# Mutations at the interface of a minibinder and a Burkholderiaceae transcriptional regulator

The binder covered a largely helical surface of its target, a transcriptional regulator from Burkholderiaceae. Leucine, isoleucine, valine and alanine side chains formed a nonpolar patch there, bordered by glutamates and an acidic loop.

Target sequence: MTVDAGHDEARGGEPPEGEGEDGLDPVIVAVLGCLRDALSETPGRAWSLAKLSKRSQVPMSTLRRTLTELDAAGITKTELNEEGIGHAALTEEGIVLSEALFGGQG

Starting binder, 73 residues: PEEEIRALERALGEKPTAAEFRRYVFATSELQRRYPDPEYRRRAQSLARRFFALRLRAVREERRRRESGEAAQ

All structures and outcomes were computed rather than measured, so they describe binding only as a model predicted it. A script chose the mutations, and each candidate was compared with its parent, the best design up to that point. The binder met the target through its own helices 2 and 3.

## Helix 3 and the nonpolar patch

Candidate 1 carried Q45Y+R60H, both in helix 3. Binder Gln45 had grazed target residues Ala100 to Gly103, while Arg60 had formed salt bridges with target Asp25 and Glu69. Predicted binding was weaker. Tyr45 packed against target Ala100 and Leu101 and hydrogen-bonded to the latter's backbone, but His60 made only a hydrogen bond to Glu69. Histidine is mostly uncharged, so the lost charge pairing may have outweighed the added packing.

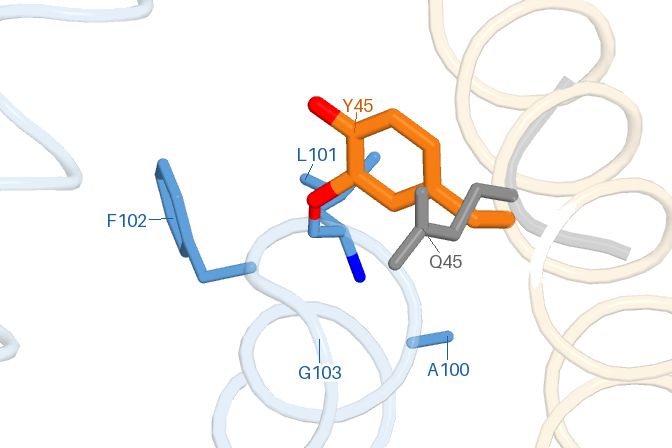
Q45Y beside target Ala100 to Gly103, with the old side chain in gray, the new one in orange and target residues in blue. The close-ups each come from a single predicted structure, whose polar contacts are dashed; the text counts only contacts that most of the models share.

Candidate 2 combined F21V+R49L+F52A. Binder Phe21, in helix 2, had rested on target Ile75 and Glu93, and Arg49 had paired with target Asp22. Binder Phe52 had sat in the middle of the patch, among Leu24, Ile28, Leu32, Leu70, Leu97 and Leu101. Predicted binding was about the same, and the parent was kept. Val21 made no lasting contact, Leu49 lay against target Leu24 and Leu101, and Ala52 still reached Leu24 and Leu97. The large ring at position 52 thus appeared dispensable, although gains and losses could have cancelled.

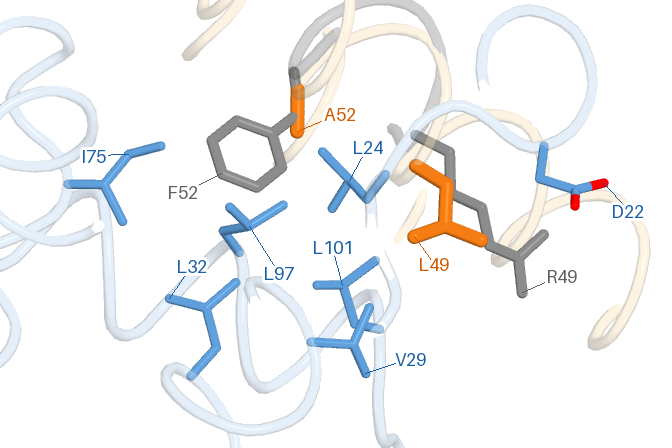
F52A and R49L with target Asp22, Leu24, Leu97 and Leu101.

In candidate 3, R55I+L56F replaced an arginine that had touched target Ala73 and hydrogen-bonded to the Ala72 backbone, and a leucine that had packed against target Ile28. Binding was predicted to be far weaker. Ile55 scarcely reached Ala73, and Phe56 met Ile28 and Glu69. Binder Phe21 and Val25 lost their packing on target Glu93 and Val96, suggesting that the pair of mutations disturbed the seating of helix 2.

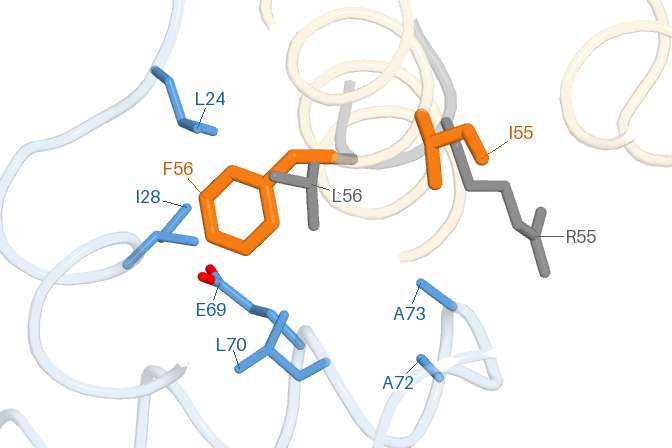
L56F and R55I with target Ile28, Glu69, Ala72 and Ala73.

Candidate 4 introduced V25F+Q45Y+V59W. Binder Val25 had contacted target Val96 and Leu97, Gln45 had lain loosely near target Leu101, and Val59 had covered target Glu69, Ala72 and Ala73. The result was far weaker predicted binding. The binder could not be placed reliably, so its new contacts were unknown. Large rings may not have fitted where compact valines had sat.

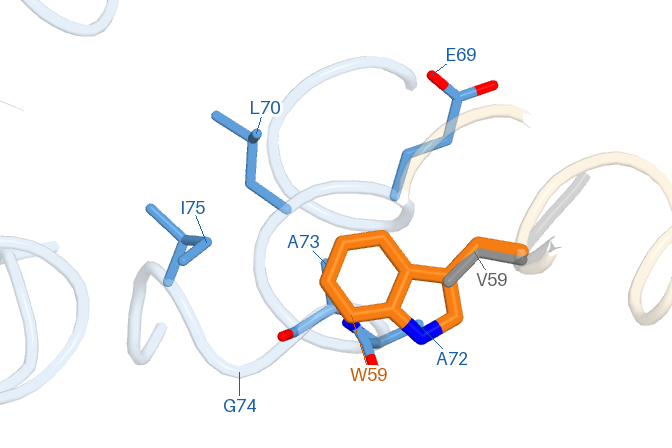
V59W, laid onto the parent's pose, near target Glu69, Ala72, Ala73 and Ile75.

F52K+R55L, in candidate 5, changed the phenylalanine at the centre of the patch and the arginine beside target Ala72 and Ala73. Predicted binding was much weaker, and no dependable arrangement of the complex emerged. Burying a charged lysine among leucines is generally costly and was a plausible cause, though its effect could not be separated from the loss of Arg55.

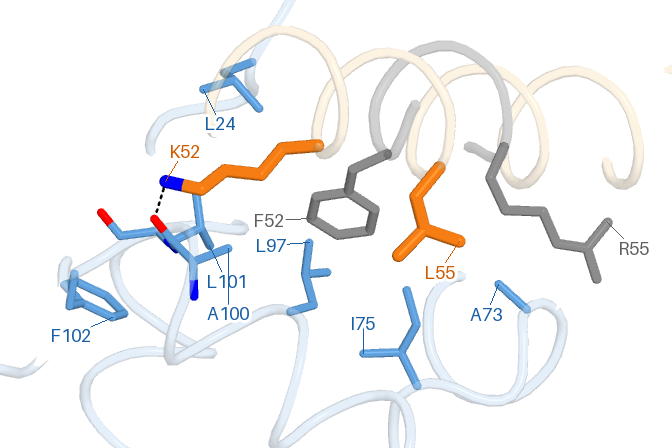
F52K and R55L with target Leu24, Ala73, Leu97 and Leu101.

Candidate 6 carried Q45R+L56M, at binder positions that had skimmed target Ala100 to Gly103 and packed against target Ile28, respectively. Predicted binding was essentially unchanged, so the parent stayed. Arg45 hydrogen-bonded to the backbone of target Leu101 and Gly103, and the flexible Met56 reached Ile28, Glu69 and Leu70. These added contacts brought no net benefit, perhaps because long side chains give up freedom of movement when they settle on a surface.

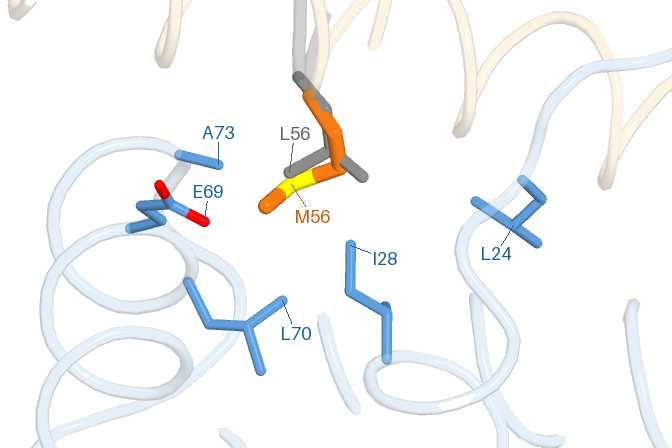
L56M with target Ile28, Glu69 and Leu70.

Candidate 7 combined F21H+Q45Y+A53R. Binder Phe21 had packed against target Ile75 and Glu93, whereas Gln45 and Ala53 had only brushed the target, near Ala100 and Leu24 respectively. Weaker binding was predicted. Arg53 lay on target Gly23 and Leu24 and Tyr45 on Ala100, but His21 made little contact, and binder Gln32 and Ala48 lost their hold on Ala100. Every candidate with Tyr45 had now fared worse, although never with that mutation alone.

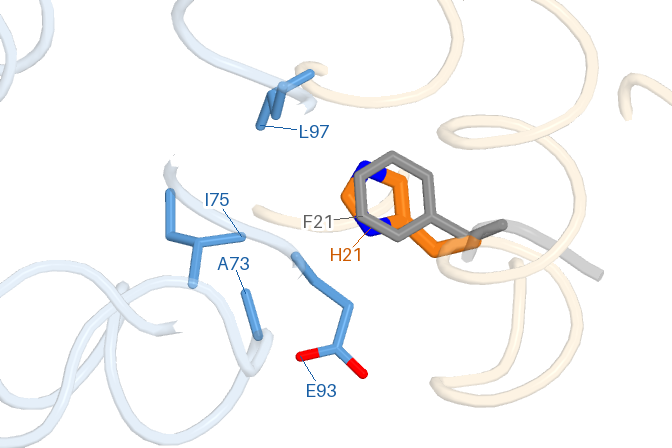
F21H with target Ala73, Ile75, Glu93 and Leu97.

In candidate 8, R55Y+V59M altered the binder residues lying over target Ala72 and Ala73, of which Val59 had also touched Glu69. Predicted binding weakened. Tyr55 kept Ala73 without the backbone hydrogen bond, and Met59 kept both alanines. Binder Phe21 and Arg22 lost packing around target Ile75 and Glu93, so the changed shape of helix 3 may have impaired the fit of helix 2.

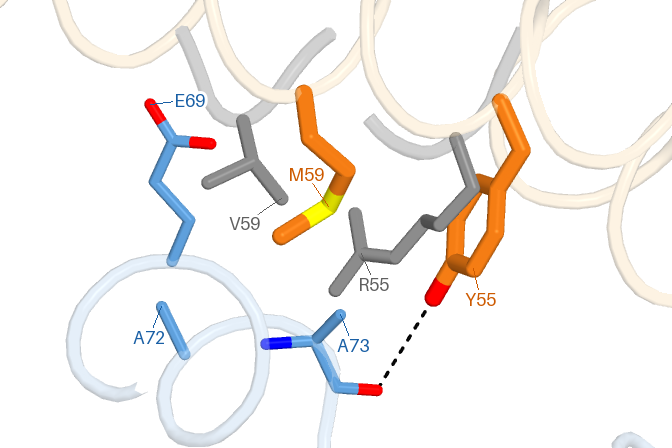
V59M and R55Y with target Glu69, Ala72 and Ala73.

## Around target Val96 and Leu97

Candidate 9 applied V25I+F52L to the starting design. Binder Val25 had sat on target Val96 and Leu97, and Phe52 had spanned the nonpolar patch. Predicted binding was stronger, and this candidate became the parent. Ile25 kept the same partners, while Leu52 packed only against Leu24 and Leu97. Around them, binder Ser29 gained contact with target Ala100, Gln45 with Leu101, and Ser46 with Asp22 through a hydrogen bond. A smaller central residue and a slightly larger one on helix 2 may together have let the helices settle more evenly.

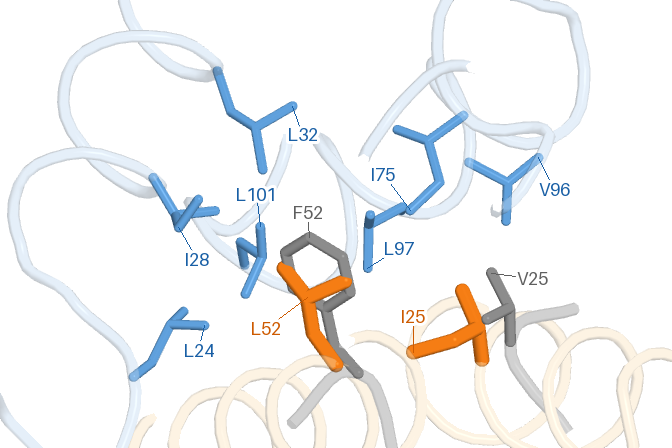
F52L and V25I with target Leu24, Val96, Leu97 and Leu101.

Candidate 10 added F26Q+A44L, where binder Phe26 had packed against target Val96 and Ala44 had just reached target Ala100. The pair gave stronger predicted binding and was carried forward. Gln26 and Leu44 touched those same residues only lightly, so the contacts did not explain the gain.

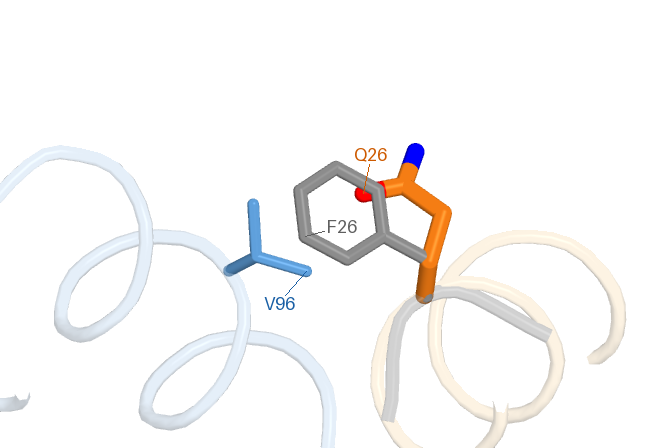
F26Q beside target Val96.

## The target's acidic loop

Candidate 11 carried F21R+R49Q. In the parent, Phe21 had rested on target Ile75 and Leu97, while Arg49 had formed salt bridges with target Glu21 and Asp22 and lain along Leu24 and Leu101. Predicted binding was far weaker. Arg21 found no stable partner, and Gln49 kept only the leucine contacts. Both positions had been mutated without net cost in candidate 2, but with nonpolar replacements and in another parent, and either difference could have mattered.

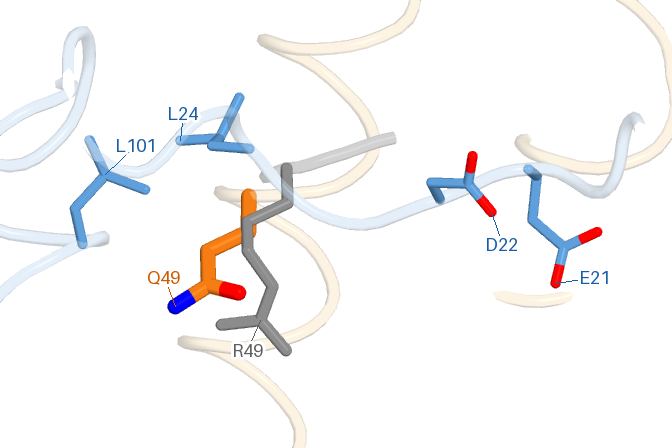
R49Q with target Glu21, Asp22, Leu24 and Leu101.

S46H+R49E, in candidate 12, replaced the serine hydrogen-bonded to target Asp22 and the arginine paired with target Glu21 and Asp22. Binding was predicted to be weaker. His46 had no consistent contact, and Glu49 retained the packing on target Leu24 and Leu101 without the salt bridges. An acidic side chain was probably a poor match for a loop that was already negative.

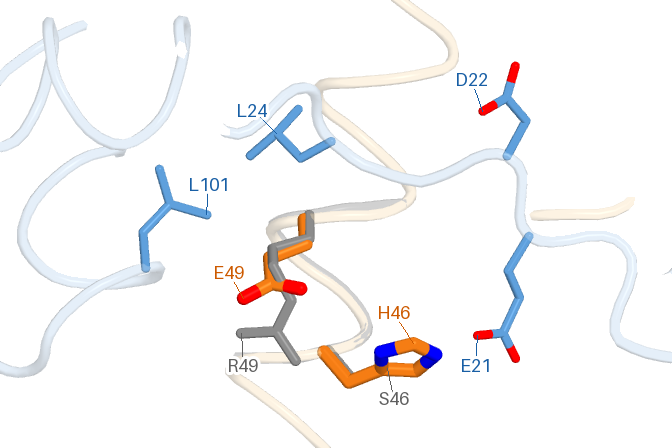
R49E and S46H with target Glu21, Asp22, Leu24 and Leu101.

Candidate 13 combined L44P+A48K+R49V. Binder Leu44 had grazed target Ala100, Ala48 had fitted against target Ala100 and Leu101, and Arg49 had engaged the acidic loop. Much weaker predicted binding followed, and the binder shifted on the target. Pro44 lacked a steady contact, Lys48 lay on target Val96 and Ala100, and Val49 made only nonpolar contacts. Proline in a helix, a long charged residue at a close approach and the lost salt bridges could each have contributed.

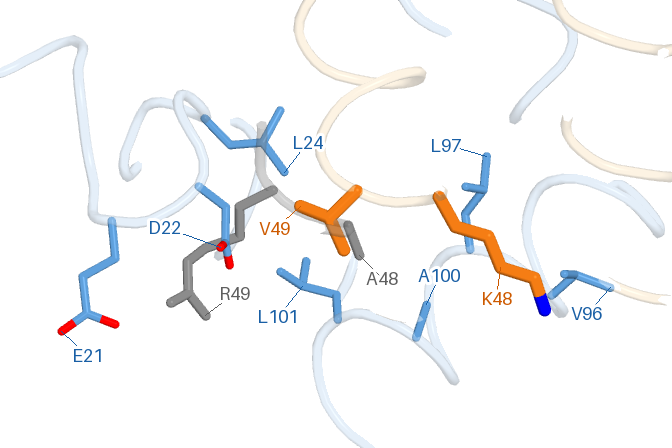
R49V and A48K with target Glu21, Asp22, Val96, Ala100 and Leu101.

## The bordering glutamates and adjacent nonpolar surface

In candidate 14, R22E+L56K changed an arginine that had lain against target Glu93 and a leucine that had packed against target Ile28 and Leu70. Predicted binding was weaker than the parent's. Glu22 placed a negative charge beside Glu93, while Lys56 gained a salt bridge with target Glu69 but lost Leu70. Repulsion and reduced nonpolar packing probably outweighed the new pairing.

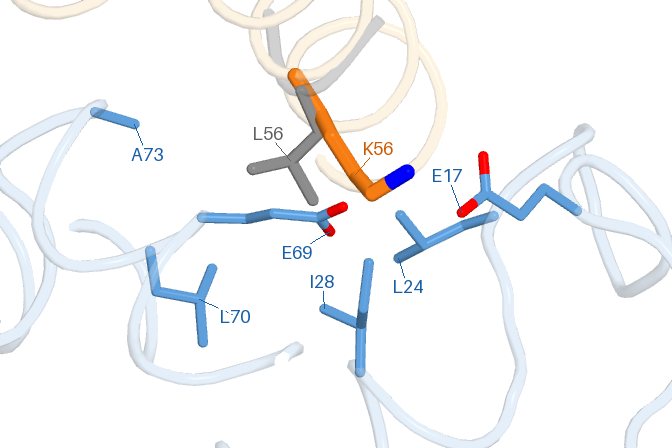
L56K with target Ile28, Glu69 and Leu70.

Candidate 15 introduced E14R+S29V+V59L. Binder Glu14, in a loop, had made no regular contact. Ser29 had hydrogen-bonded to target Glu99 and touched Ala100, and Val59 had covered target Ala72 and Ala73. Stronger binding was predicted, making this the new parent. Val29 packed against Glu99 and Ala100, Leu59 against Ala73, and Arg14 remained without a partner. Nonpolar packing at position 29 or a more positive charge facing an acidic target may have helped, but no mutation was tested alone.

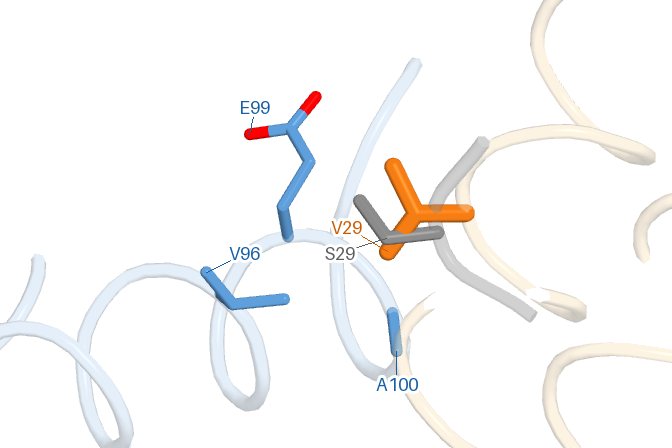
S29V with target Val96, Glu99 and Ala100.

Candidate 16 carried A48L+L52F+L59M. Binder Ala48 had contacted target Ala100 and Leu101, Leu52 target Leu24 and Leu97, and Leu59 target Ala73. Predicted binding came out far weaker. Leu48 added target Leu97, Phe52 spread across the patch, and Met59 added target Ala72. In helix 2, however, binder Phe21, Arg22 and Ile25 lost packing on target Leu97, Glu93 and Val96, respectively. Extra bulk on helix 3 may have propped the neighbouring helix away.

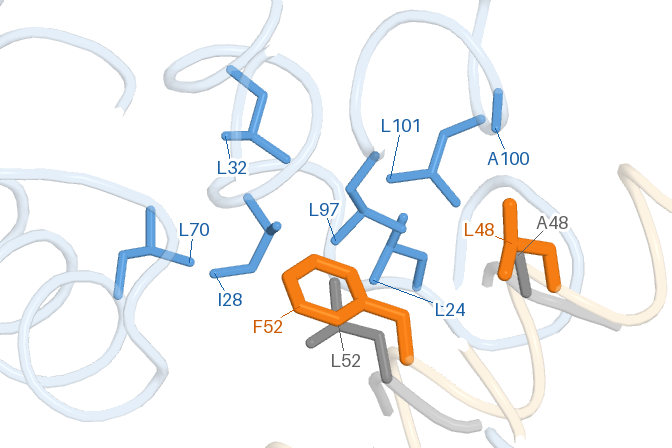
L52F and A48L, with the parent laid onto the new pose, among target Leu24, Leu32, Leu70, Leu97, Ala100 and Leu101.

## The interface as a whole

Candidate 15 was the best design overall, with far stronger predicted binding than the start and a confidently modelled interface. It carried E14R+V25I+F26Q+S29V+A44L+F52L+V59L.

Final binder: PEEEIRALERALGRKPTAAEFRRYIQATVELQRRYPDPEYRRRLQSLARRFLALRLRALREERRRRESGEAAQ

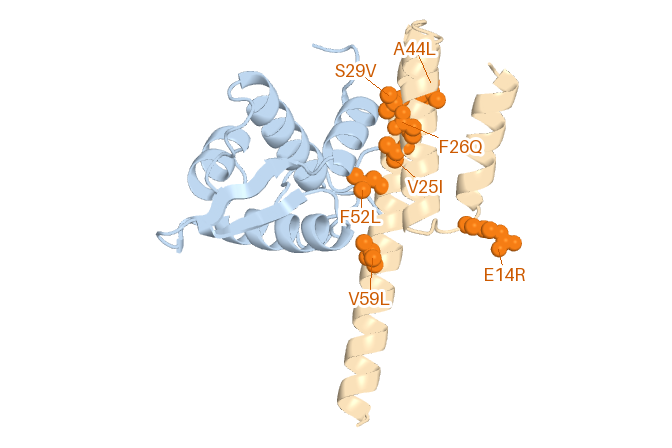
The final complex, with the target in pale blue, the binder in pale orange and side chains that differ from the start as orange spheres.

Because mutations always came in groups, the preferences of single positions remained inferences. Over the nonpolar surface, the predictions favored small to medium aliphatic side chains: binder Ile25 on target Val96 and Leu97, Val29 and Ala48 on Ala100, Leu52 on Leu24 and Leu97, and Leu59 on Ala73. Binder Phe21 added a ring against Leu97. At the acidic border they favored positive charge, with binder Arg22 paired to target Glu93, Arg49 to Glu21 and Asp22, Arg50 to Asp22, and Arg60 to Glu69. Binder Gln32, Gln45 and Ser46 supplied hydrogen bonds.

The predictions disfavored combinations that placed acidic residues at binder positions 22 or 49, lysine over the nonpolar patch, or proline in helix 3, as well as those that replaced Arg55 or Arg60. They also went against every combination that added a large aromatic residue to the contact face of helix 3. Overall, they favored moderately sized nonpolar side chains that let both helices lie on the target, edged by arginines facing its acidic residues.